# Reshaping a minibinder for a DUF1579 protein

The target is a DUF1579 domain-containing protein from Cytophagales, and the sequence used here may be just one domain of it.

Target sequence: MKQFSKILFVAIFLGSFMLSSQASAQVTWKKPLHFLYKGTMTGNGKTLYITMGFYWDNNDGKVAGEYYYGSGKNGTIDFDGYYNAKTKTLAVSEFITNDNGERRYVRNTFEGKSAGGWYKGRFIIESEKKVYNFAVKLIKVYKR

The site is a patch of strands and neighbouring loops, mixing greasy and aromatic side chains with several lysines. A 90-residue helical minibinder meets it through its third and fourth helices.

Starting binder: MSEENFTPEQVVKIIEILEVLEEITPEYKETIKKMFEHFRKNDKEAYEDFKVAITLTAYAGESKDPGEKEMLRIKAKDIFEALKEKYKAQ

A model of the two together, with the target as the first chain:
Amino acid sequence: MKQFSKILFVAIFLGSFMLSSQASAQVTWKKPLHFLYKGTMTGNGKTLYITMGFYWDNNDGKVAGEYYYGSGKNGTIDFDGYYNAKTKTLAVSEFITNDNGERRYVRNTFEGKSAGGWYKGRFIIESEKKVYNFAVKLIKVYKR
Amino acid sequence: MSEENFTPEQVVKIIEILEVLEEITPEYKETIKKMFEHFRKNDKEAYEDFKVAITLTAYAGESKDPGEKEMLRIKAKDIFEALKEKYKAQ
């Protein structure tokens, strides 16, 4: 009675739910995901749907991932940042990778709390002086 | 004929047991199944949250990376705590 036999049982029970992940495969993620969140950002007379994928969230607080708007037809946007487990705060900043491999941060940030299976807070576009409220829910976990 | 509809207090007590598990072991299979059936009938939002928390716990049990295991358990416990608070308010 090996541990992986127990895991196969749980994976089968939950795997039928995860077999529908083909809908999310219309977006090409740059790296394999560990966590998938979906939700909205609202503000400035708009409601935008967002999907956030995290590659990892290790115990030293570093996080990284990519997200997209709507159907993802315009591609994904890279981000990285930190999670503080004591305050449950999670802050990430968007970046662009230049031709020489250097990252340039564009001052678009998500700042919020990661608790209860939700990541909620403010998305700030500093160049346009716009702020949105966002809320995304953890909807899928991938085996790594 | 079904006796597995749980009171809010029973839901909280079962989650208190599940949230400290390092892995899903066979002795909890029936309890977890009954909890899924209860939530499916009575609280579809909790059903989805419980599913994610149980998946996190299962993946934590099989992971060989101590950092990943801790992260998965933290995320699972966070969801279980939110479910407990929902049912304590009833």

Every structure and binding effect below is predicted by computer, and none is measured in a laboratory. Each step makes one or two swaps in the binder and compares the variant with the running best, which at first is the starting design.

1. Where does arginine in place of Glu45, with glycine in place of Val52, belong: stronger binder, weaker binder or no change? In helix 3, Glu45 grazes the target's Lys137 and Val52 rests against its Leu138. The prediction is a much weaker binder, so the starting design stays. The variant has no reliable placement on the target. Arginine may repel the lysine, while glycine gives up a greasy contact and tends to loosen helices; either could be responsible.

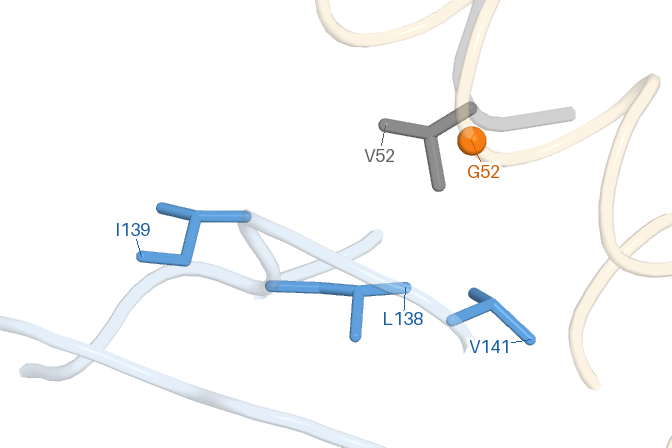
Glycine in place of Val52 near the target's Leu138, Ile139 and Val141, with the old side chain gray, the new one orange and target residues blue. The close-ups each come from a single predicted structure, whose polar contacts are dashed; the text follows the consensus of the predictions, so the two can differ.

2. Would a variant with glutamate in place of Pro26 and isoleucine in place of Leu72 outcompete the running best? Pro26, in helix 2, has no lasting contact with the target, while Leu72, in helix 4, lies against the target's Phe35. No, it is predicted to lose, and its position on the target becomes uncertain. Isoleucine branches closer to the backbone and may fit Phe35 less well, though the proline swap could also matter.

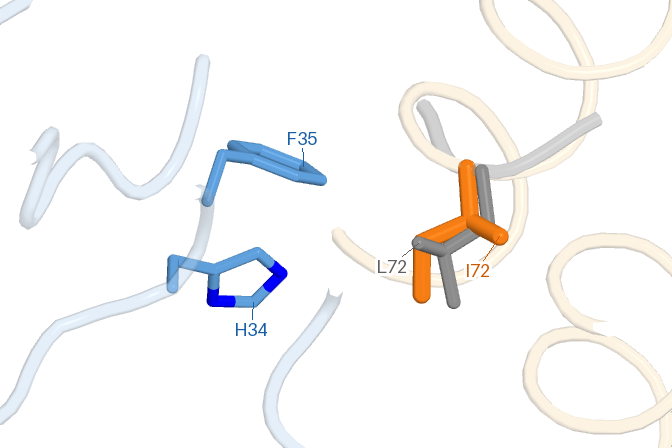
Isoleucine in place of Leu72, beside the target's His34 and Phe35.

3. With tyrosine in place of Phe36 and leucine in place of Tyr59, is the binder tighter or looser? Phe36 sits off the interface in helix 2, and Tyr59, in helix 3, spreads across the target's Val141, Tyr142 and Lys143. It is predicted to be looser, with no clear way of docking. Leucine probably covers less of that stretch than a broad ring does, but its effect is not separated from the change at 36.

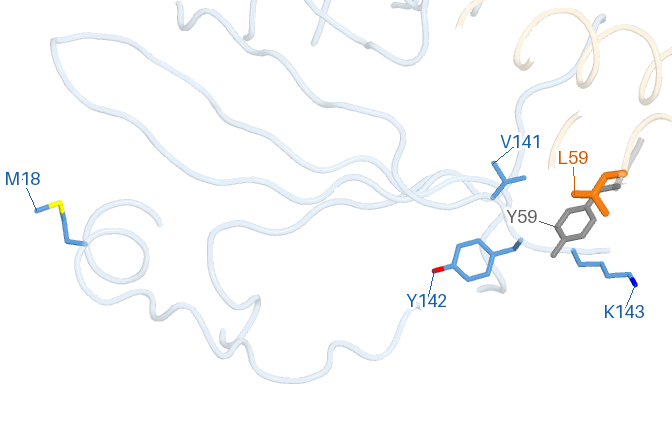
Leucine in place of Tyr59, near the target's Val141, Tyr142 and Lys143.

4. Is leucine in place of Phe36, plus asparagine in place of Asp78, a gain, a loss or a wash? Phe36 has no regular target partner. Asp78, in helix 4, forms a salt bridge with the target's Lys88, touches its Ala115 and hydrogen-bonds to the backbone of its Gly116. The prediction is a large loss, and the complex is poorly defined. Asparagine keeps the shape but drops the charge, which may matter here; losing the ring at 36 could also disturb the binder's fold.

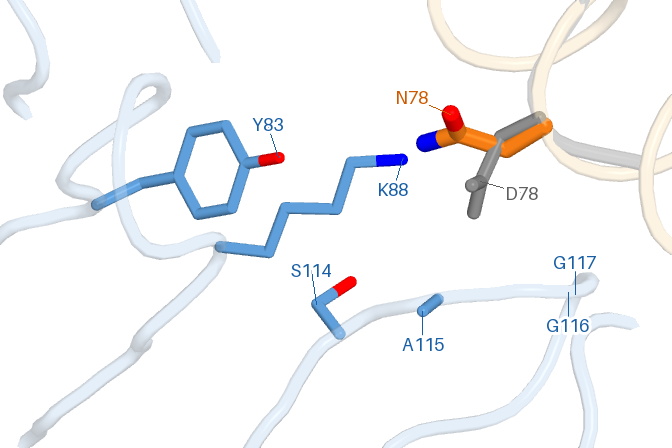
Asparagine in place of Asp78, overlaid on the earlier design's pose, near the target's Lys88, Ala115 and Gly116.

5. Does valine in place of Ile74 favour binding or disfavour it? Ile74 is in helix 4 and makes no steady contact with the target. The swap is predicted to favour binding, and this variant becomes the running best. Valine finds no steady partner at this stage either, and the binder's Met71 and Lys75 lose touch with the target's Asp57, a salt bridge included. The contacts do not explain the gain.

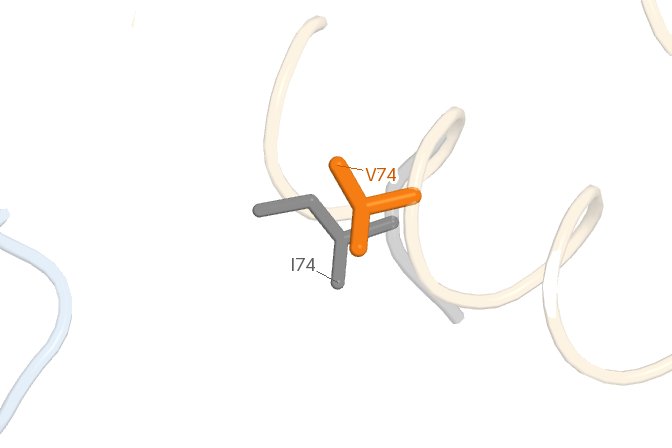
Valine in place of Ile74, with no target residue close enough to draw.

6. Does leucine in place of Glu68 give a stronger binder, a weaker one or no change? In the running best, this helix 4 glutamate only brushes the target's Leu33 and Asn58. The variant is predicted to be much weaker and has no dependable docked position. This lone swap removes a negative charge facing a lysine-rich target, which may contribute, but such faint contacts hardly account for so large a drop.

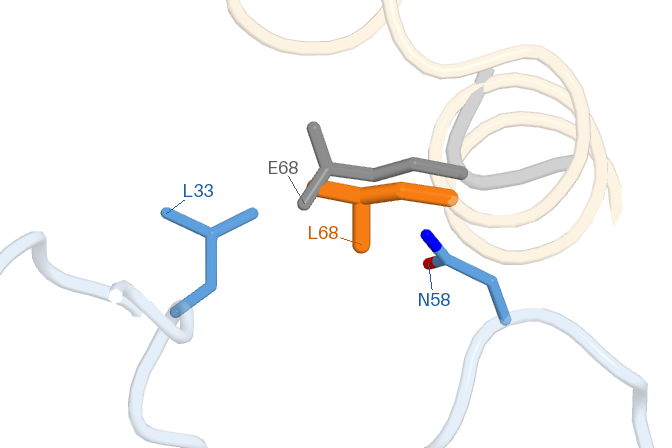
Leucine in place of Glu68, overlaid on the earlier design's pose, near the target's Leu33 and Asn58.

7. Would serine in place of Leu18, with arginine in place of Lys69, outcompete the running best? Neither Leu18 in helix 1 nor Lys69 in helix 4 keeps contact with the target. No, the variant is expected to lose, and its docking is unresolved. Interface contacts offer no explanation, though trading a greasy leucine for a small polar serine could weaken the binder's own packing.

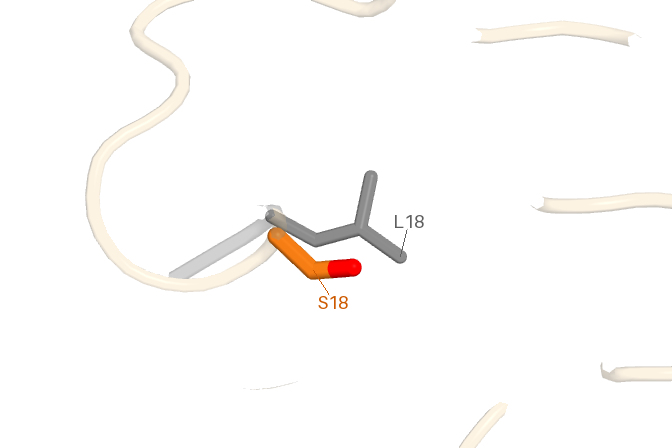
Serine in place of Leu18, with no target residue near enough to show.

8. Is the binder tighter or looser with tyrosine in place of Asp49 and asparagine in place of Asp78? Asp49, in helix 3, pairs with the target's Lys137, and Asp78 still engages the target's Lys88, Ala115 and Gly116. It is predicted to be far looser, with no trustworthy arrangement of the two chains. Both swaps remove an acid from a salt bridge. Asn78 has now appeared in two large losses, although never alone.

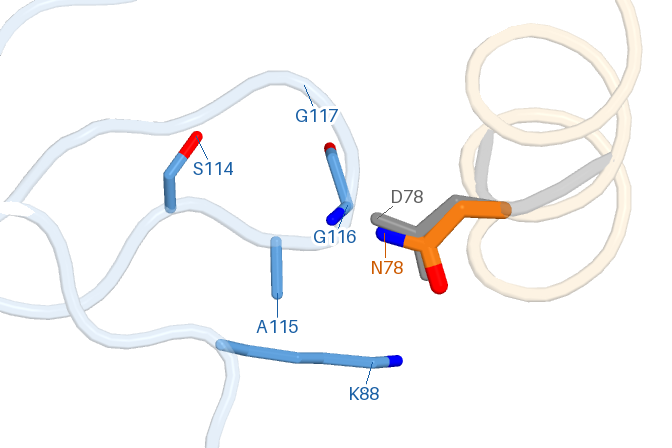
Asparagine in place of Asp78, set on the earlier design's pose, beside the target's Lys88, Ser114, Ala115 and Gly116.

9. What about arginine in place of Glu45 with isoleucine in place of Tyr59: gain, loss or wash? Glu45 now forms a salt bridge with the target's Lys137, and Tyr59 contacts the target's Leu33, Val141, Tyr142 and Lys143. A large loss is predicted, and the binder's placement is in doubt. The likely costs are a positive charge facing lysine and a smaller side chain where a ring lay, in unknown proportions.

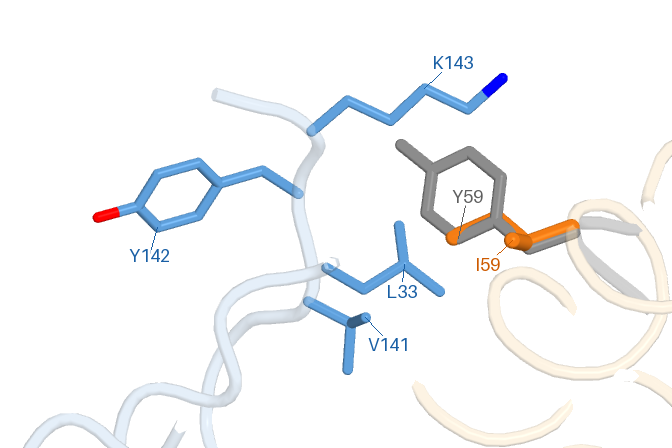
Isoleucine in place of Tyr59, overlaid on the earlier design's pose, near the target's Leu33, Val141, Tyr142 and Lys143.

10. Do phenylalanine in place of Met71 and alanine in place of Leu72 favour binding or disfavour it? In helix 4, Met71 nestles against the target's Phe35 and Trp56, and Leu72 against its Leu33 and Phe35. The pair is predicted to disfavour binding, leaving no well-defined complex. A rigid ring may fit less easily than flexible methionine, and alanine is probably too short to fill the space leucine leaves.

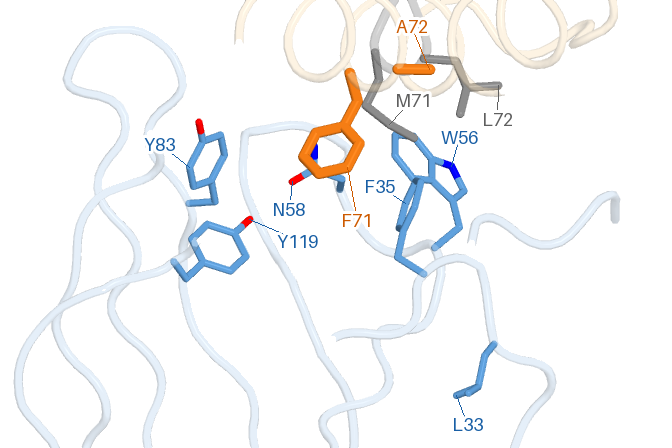
Phenylalanine in place of Met71 and alanine in place of Leu72, near the target's Leu33, Phe35, Trp56 and Tyr83.

11. Where does tryptophan in place of Glu45, with leucine in place of Asp78, fall: stronger, weaker or unchanged? Glu45 pairs with the target's Lys137, and Asp78 with its Lys88 and the backbone of its Gly116. Predicted binding is much weaker, and no convincing docked structure emerges. Neither new side chain can form a salt bridge, so the loss of charge at one or both positions is a plausible cause.

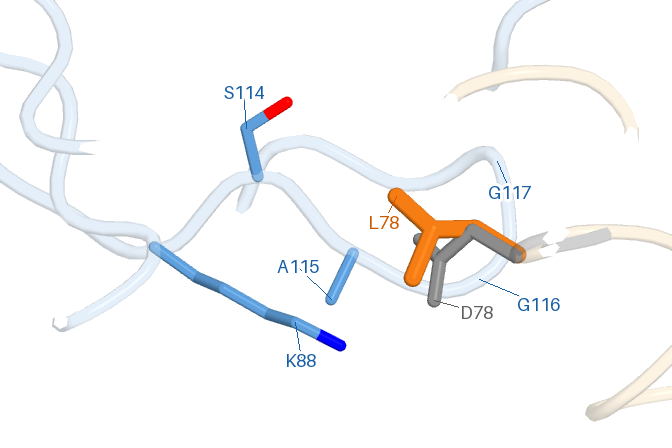
Leucine in place of Asp78, laid onto the earlier design's pose, near the target's Lys88, Ala115 and Gly116.

12. Would alanine in place of Glu68, with serine in place of Ala82, outcompete the running best? Glu68 lightly touches the target's Leu33 and Asn58, and Ala82, further along helix 4, just reaches the target's Gly116. No, it is predicted to lose, with its position left unsettled. Again an acid goes from 68, and serine suits a helix less well than alanine, but the slight contacts involved say little about the cause.

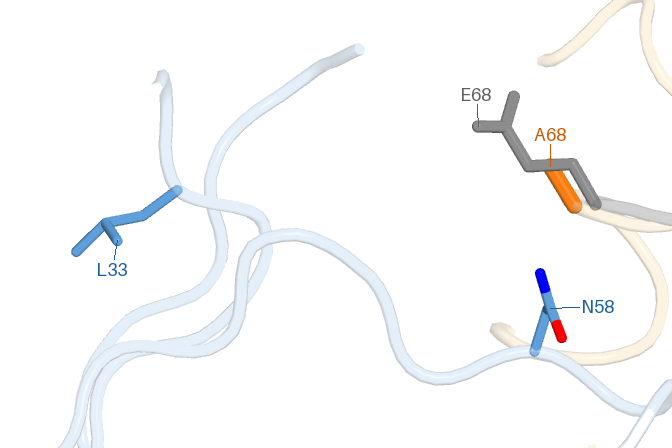
Alanine in place of Glu68, near the target's Leu33 and Asn58.

13. Do histidine in place of Leu56 and methionine in place of Glu68 make a tighter or a looser binder? Leu56, in helix 3, leans on the target's Val141, while Glu68 skims its Leu33 and Asn58. The computed result is far looser binding, without a reliable pose. Polar histidine may be a poor partner for valine, though step 6 shows that replacing Glu68 alone can be costly.

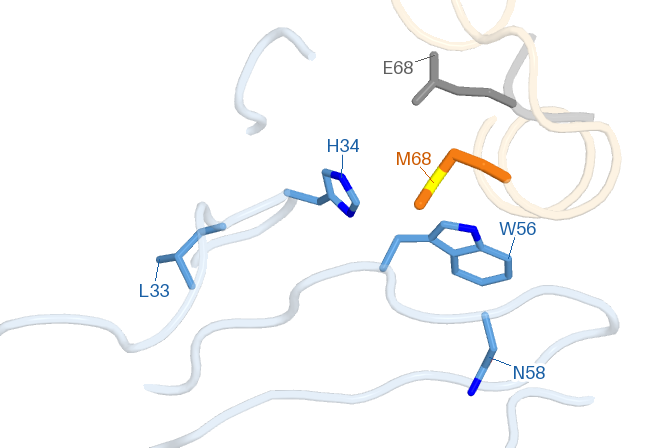
Methionine in place of Glu68, near the target's Leu33, His34, Trp56 and Asn58.

14. Is leucine in place of Glu68, with glutamate in place of Asp78, a gain, a loss or a wash? Glu68 sits at the edge of the target's Leu33 and Asn58, and Asp78 engages the target's Lys88, Ala115 and Gly116. It is a predicted gain, and both swaps enter the running best. Leu68 settles against the target's Leu33 and Trp56. Glu78 gives up the Lys88 salt bridge but touches the target's Ser114 and Ala115, hydrogen-bonding to the serine and to the alanine's backbone. The binder's Lys75 also gains a hydrogen bond to Ser114. Only Glu78 separates this variant from step 6, so the longer acid turns the outcome around when Leu68 is present, perhaps by seating helix 4 where leucine can find greasy partners. Glu78 is not tested without Leu68.

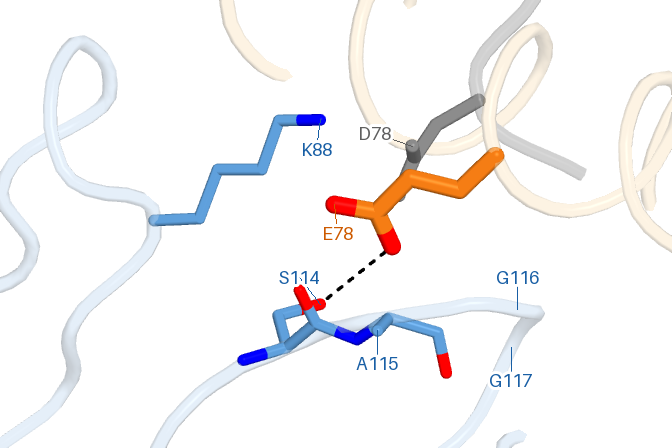
Glutamate in place of Asp78, near the target's Lys88, Ser114, Ala115 and Gly116.

15. Do glutamine in place of Leu56 and arginine in place of Glu70 favour binding or disfavour it? Leu56 rests on the target's Val141, and Glu70, in helix 4, has no stable partner at this stage. They are predicted to disfavour it strongly, and the docking becomes unreliable. As in step 13, a polar residue replaces a greasy one at 56. The added positive charge at 70 may also suit this target poorly.

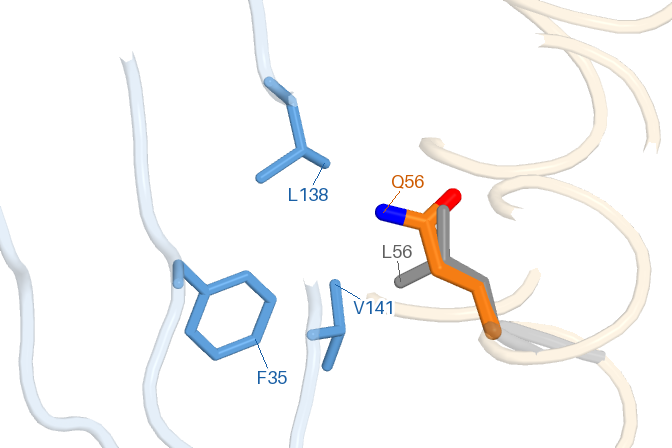
Glutamine in place of Leu56, overlaid on the earlier design's pose, near the target's Phe35, Leu138 and Val141.

16. How should alanine in place of Glu62, with lysine in place of Glu78, be sorted: stronger, weaker or no change? Glu62, in helix 3, forms a salt bridge with the target's Lys143, and Glu78 hydrogen-bonds to the target's Ser114 and Ala115. The variant is predicted to be much weaker, with no clear resting place. Alanine cannot pair with Lys143, and lysine cannot accept glutamate's hydrogen bonds and may be repelled by the target's Lys88.

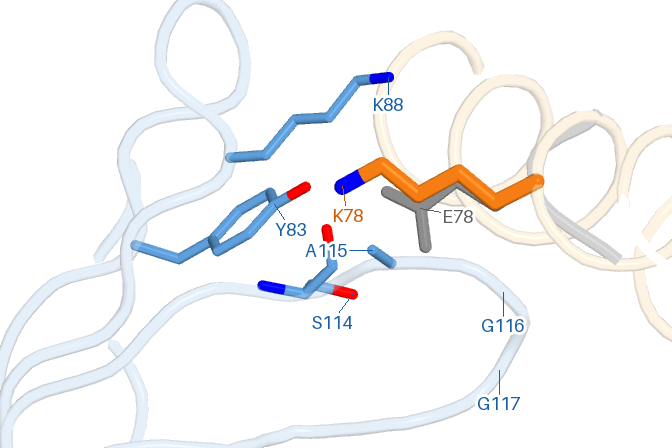
Lysine in place of Glu78, set on the earlier design's pose, near the target's Lys88, Ser114 and Ala115.

17. Would leucine in place of Pro66, with threonine in place of Glu78, outcompete the running best? Pro66, early in helix 4, grazes the target's Asn59, while Glu78 holds the target's Ser114 and Ala115. No, it is predicted to lose by a wide margin, and its placement is uncertain. Short, uncharged threonine probably cannot reproduce glutamate's hydrogen bonds, and removing the proline may alter how the helix begins.

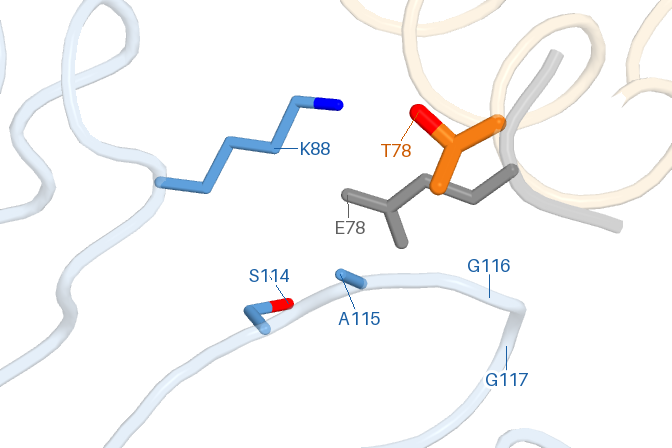
Threonine in place of Glu78, near the target's Lys88, Ser114 and Ala115.

18. With methionine in place of Leu56 and leucine in place of Lys75, is the binder tighter or looser? Leu56 touches the target's Val141. Lys75, in helix 4, lies along the target's Phe35 and hydrogen-bonds to its Tyr37 and Ser114. The variant is predicted to be far tighter and becomes the running best. Met56 reaches the target's Leu138 as well as Val141, and Leu75 keeps the Phe35 contact without the hydrogen bonds. The binder's Glu70 and Ala82 now rest against the target's Ala85 and Gly116 respectively, while its Tyr59 loses the target's Tyr142. Wider greasy coverage and the removal of a charge beside an aromatic ring are both plausible reasons, and neither swap can take the credit alone.

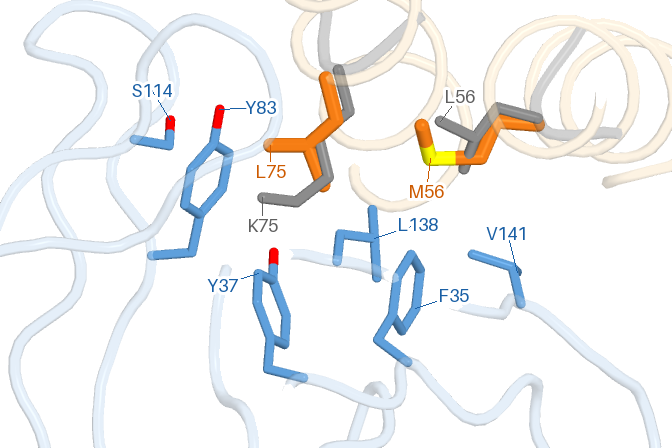
Methionine in place of Leu56 and leucine in place of Lys75, near the target's Phe35, Tyr37, Ser114, Leu138 and Val141.

19. Is glycine in place of Glu70 a gain, a loss or a wash? In the running best, Glu70 lies against the target's Ala85. The prediction is a loss, so glutamate stays. Gly70 has no steady contact with the target. The missing contact, the missing negative charge and glycine's tendency to loosen a helix could each contribute.

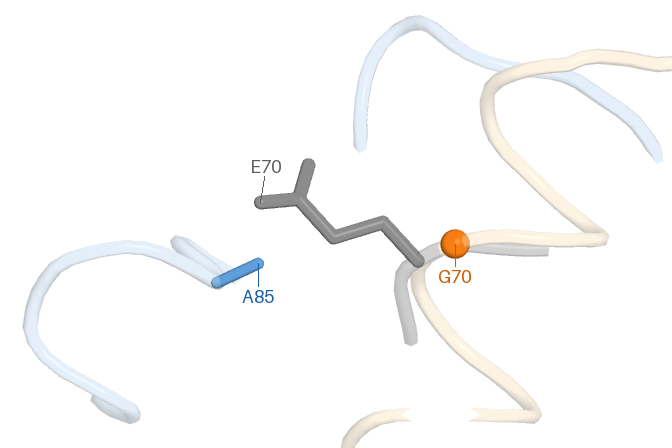
Glycine in place of Glu70, near the target's Ala85.

The best design overall comes from step 18. It carries Met56, Leu68, Val74, Leu75 and Glu78, has a confidently modelled interface, and is predicted to bind far better than the starting design.

Final binder: MSEENFTPEQVVKIIEILEVLEEITPEYKETIKKMFEHFRKNDKEAYEDFKVAITMTAYAGESKDPGLKEMLRVLAKEIFEALKEKYKAQ

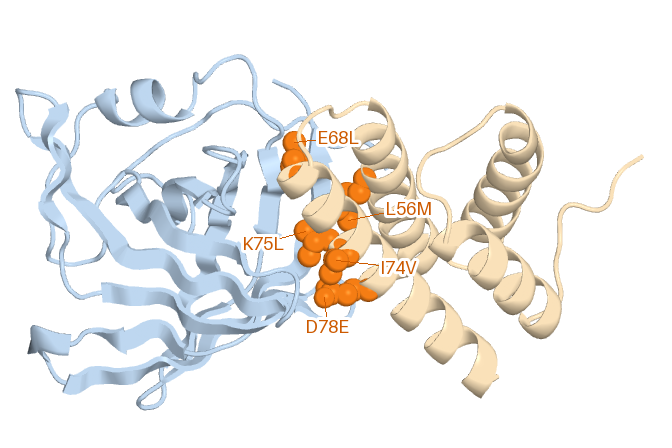
The whole final complex, with the target pale blue, the binder pale orange and the side chains that differ from the start as orange spheres.

For this target, the predictions favour two greasy patches bordered by acids. On binder helix 4, Leu68, Met71, Leu72 and Leu75 gather around the target's Phe35, with its Leu33, Trp56 and Tyr83 alongside. On binder helix 3, Val52, Met56 and the broad ring of Tyr59 cover the target's Leu138, Ile139, Val141 and Lys143.

At the borders, the predictions favour acids at binder positions 45 and 49, facing the target's Lys137, and at 62, facing its Lys143. Position 78 also appears to need an acid, and leucine at 68 does well only with glutamate there to reach the target's Ser114 and Ala115. Glutamate is preferred to glycine at binder position 70, and valine to isoleucine at 74, which touches the target's Lys88 in the final model.

The predictions argue against removing or reversing those acids, putting polar residues at binder position 56, shrinking 52, 59 or 72, and placing glycine in the contact helices. Most of these warnings rest on paired swaps, so they are firmer as a pattern than as verdicts on single residues.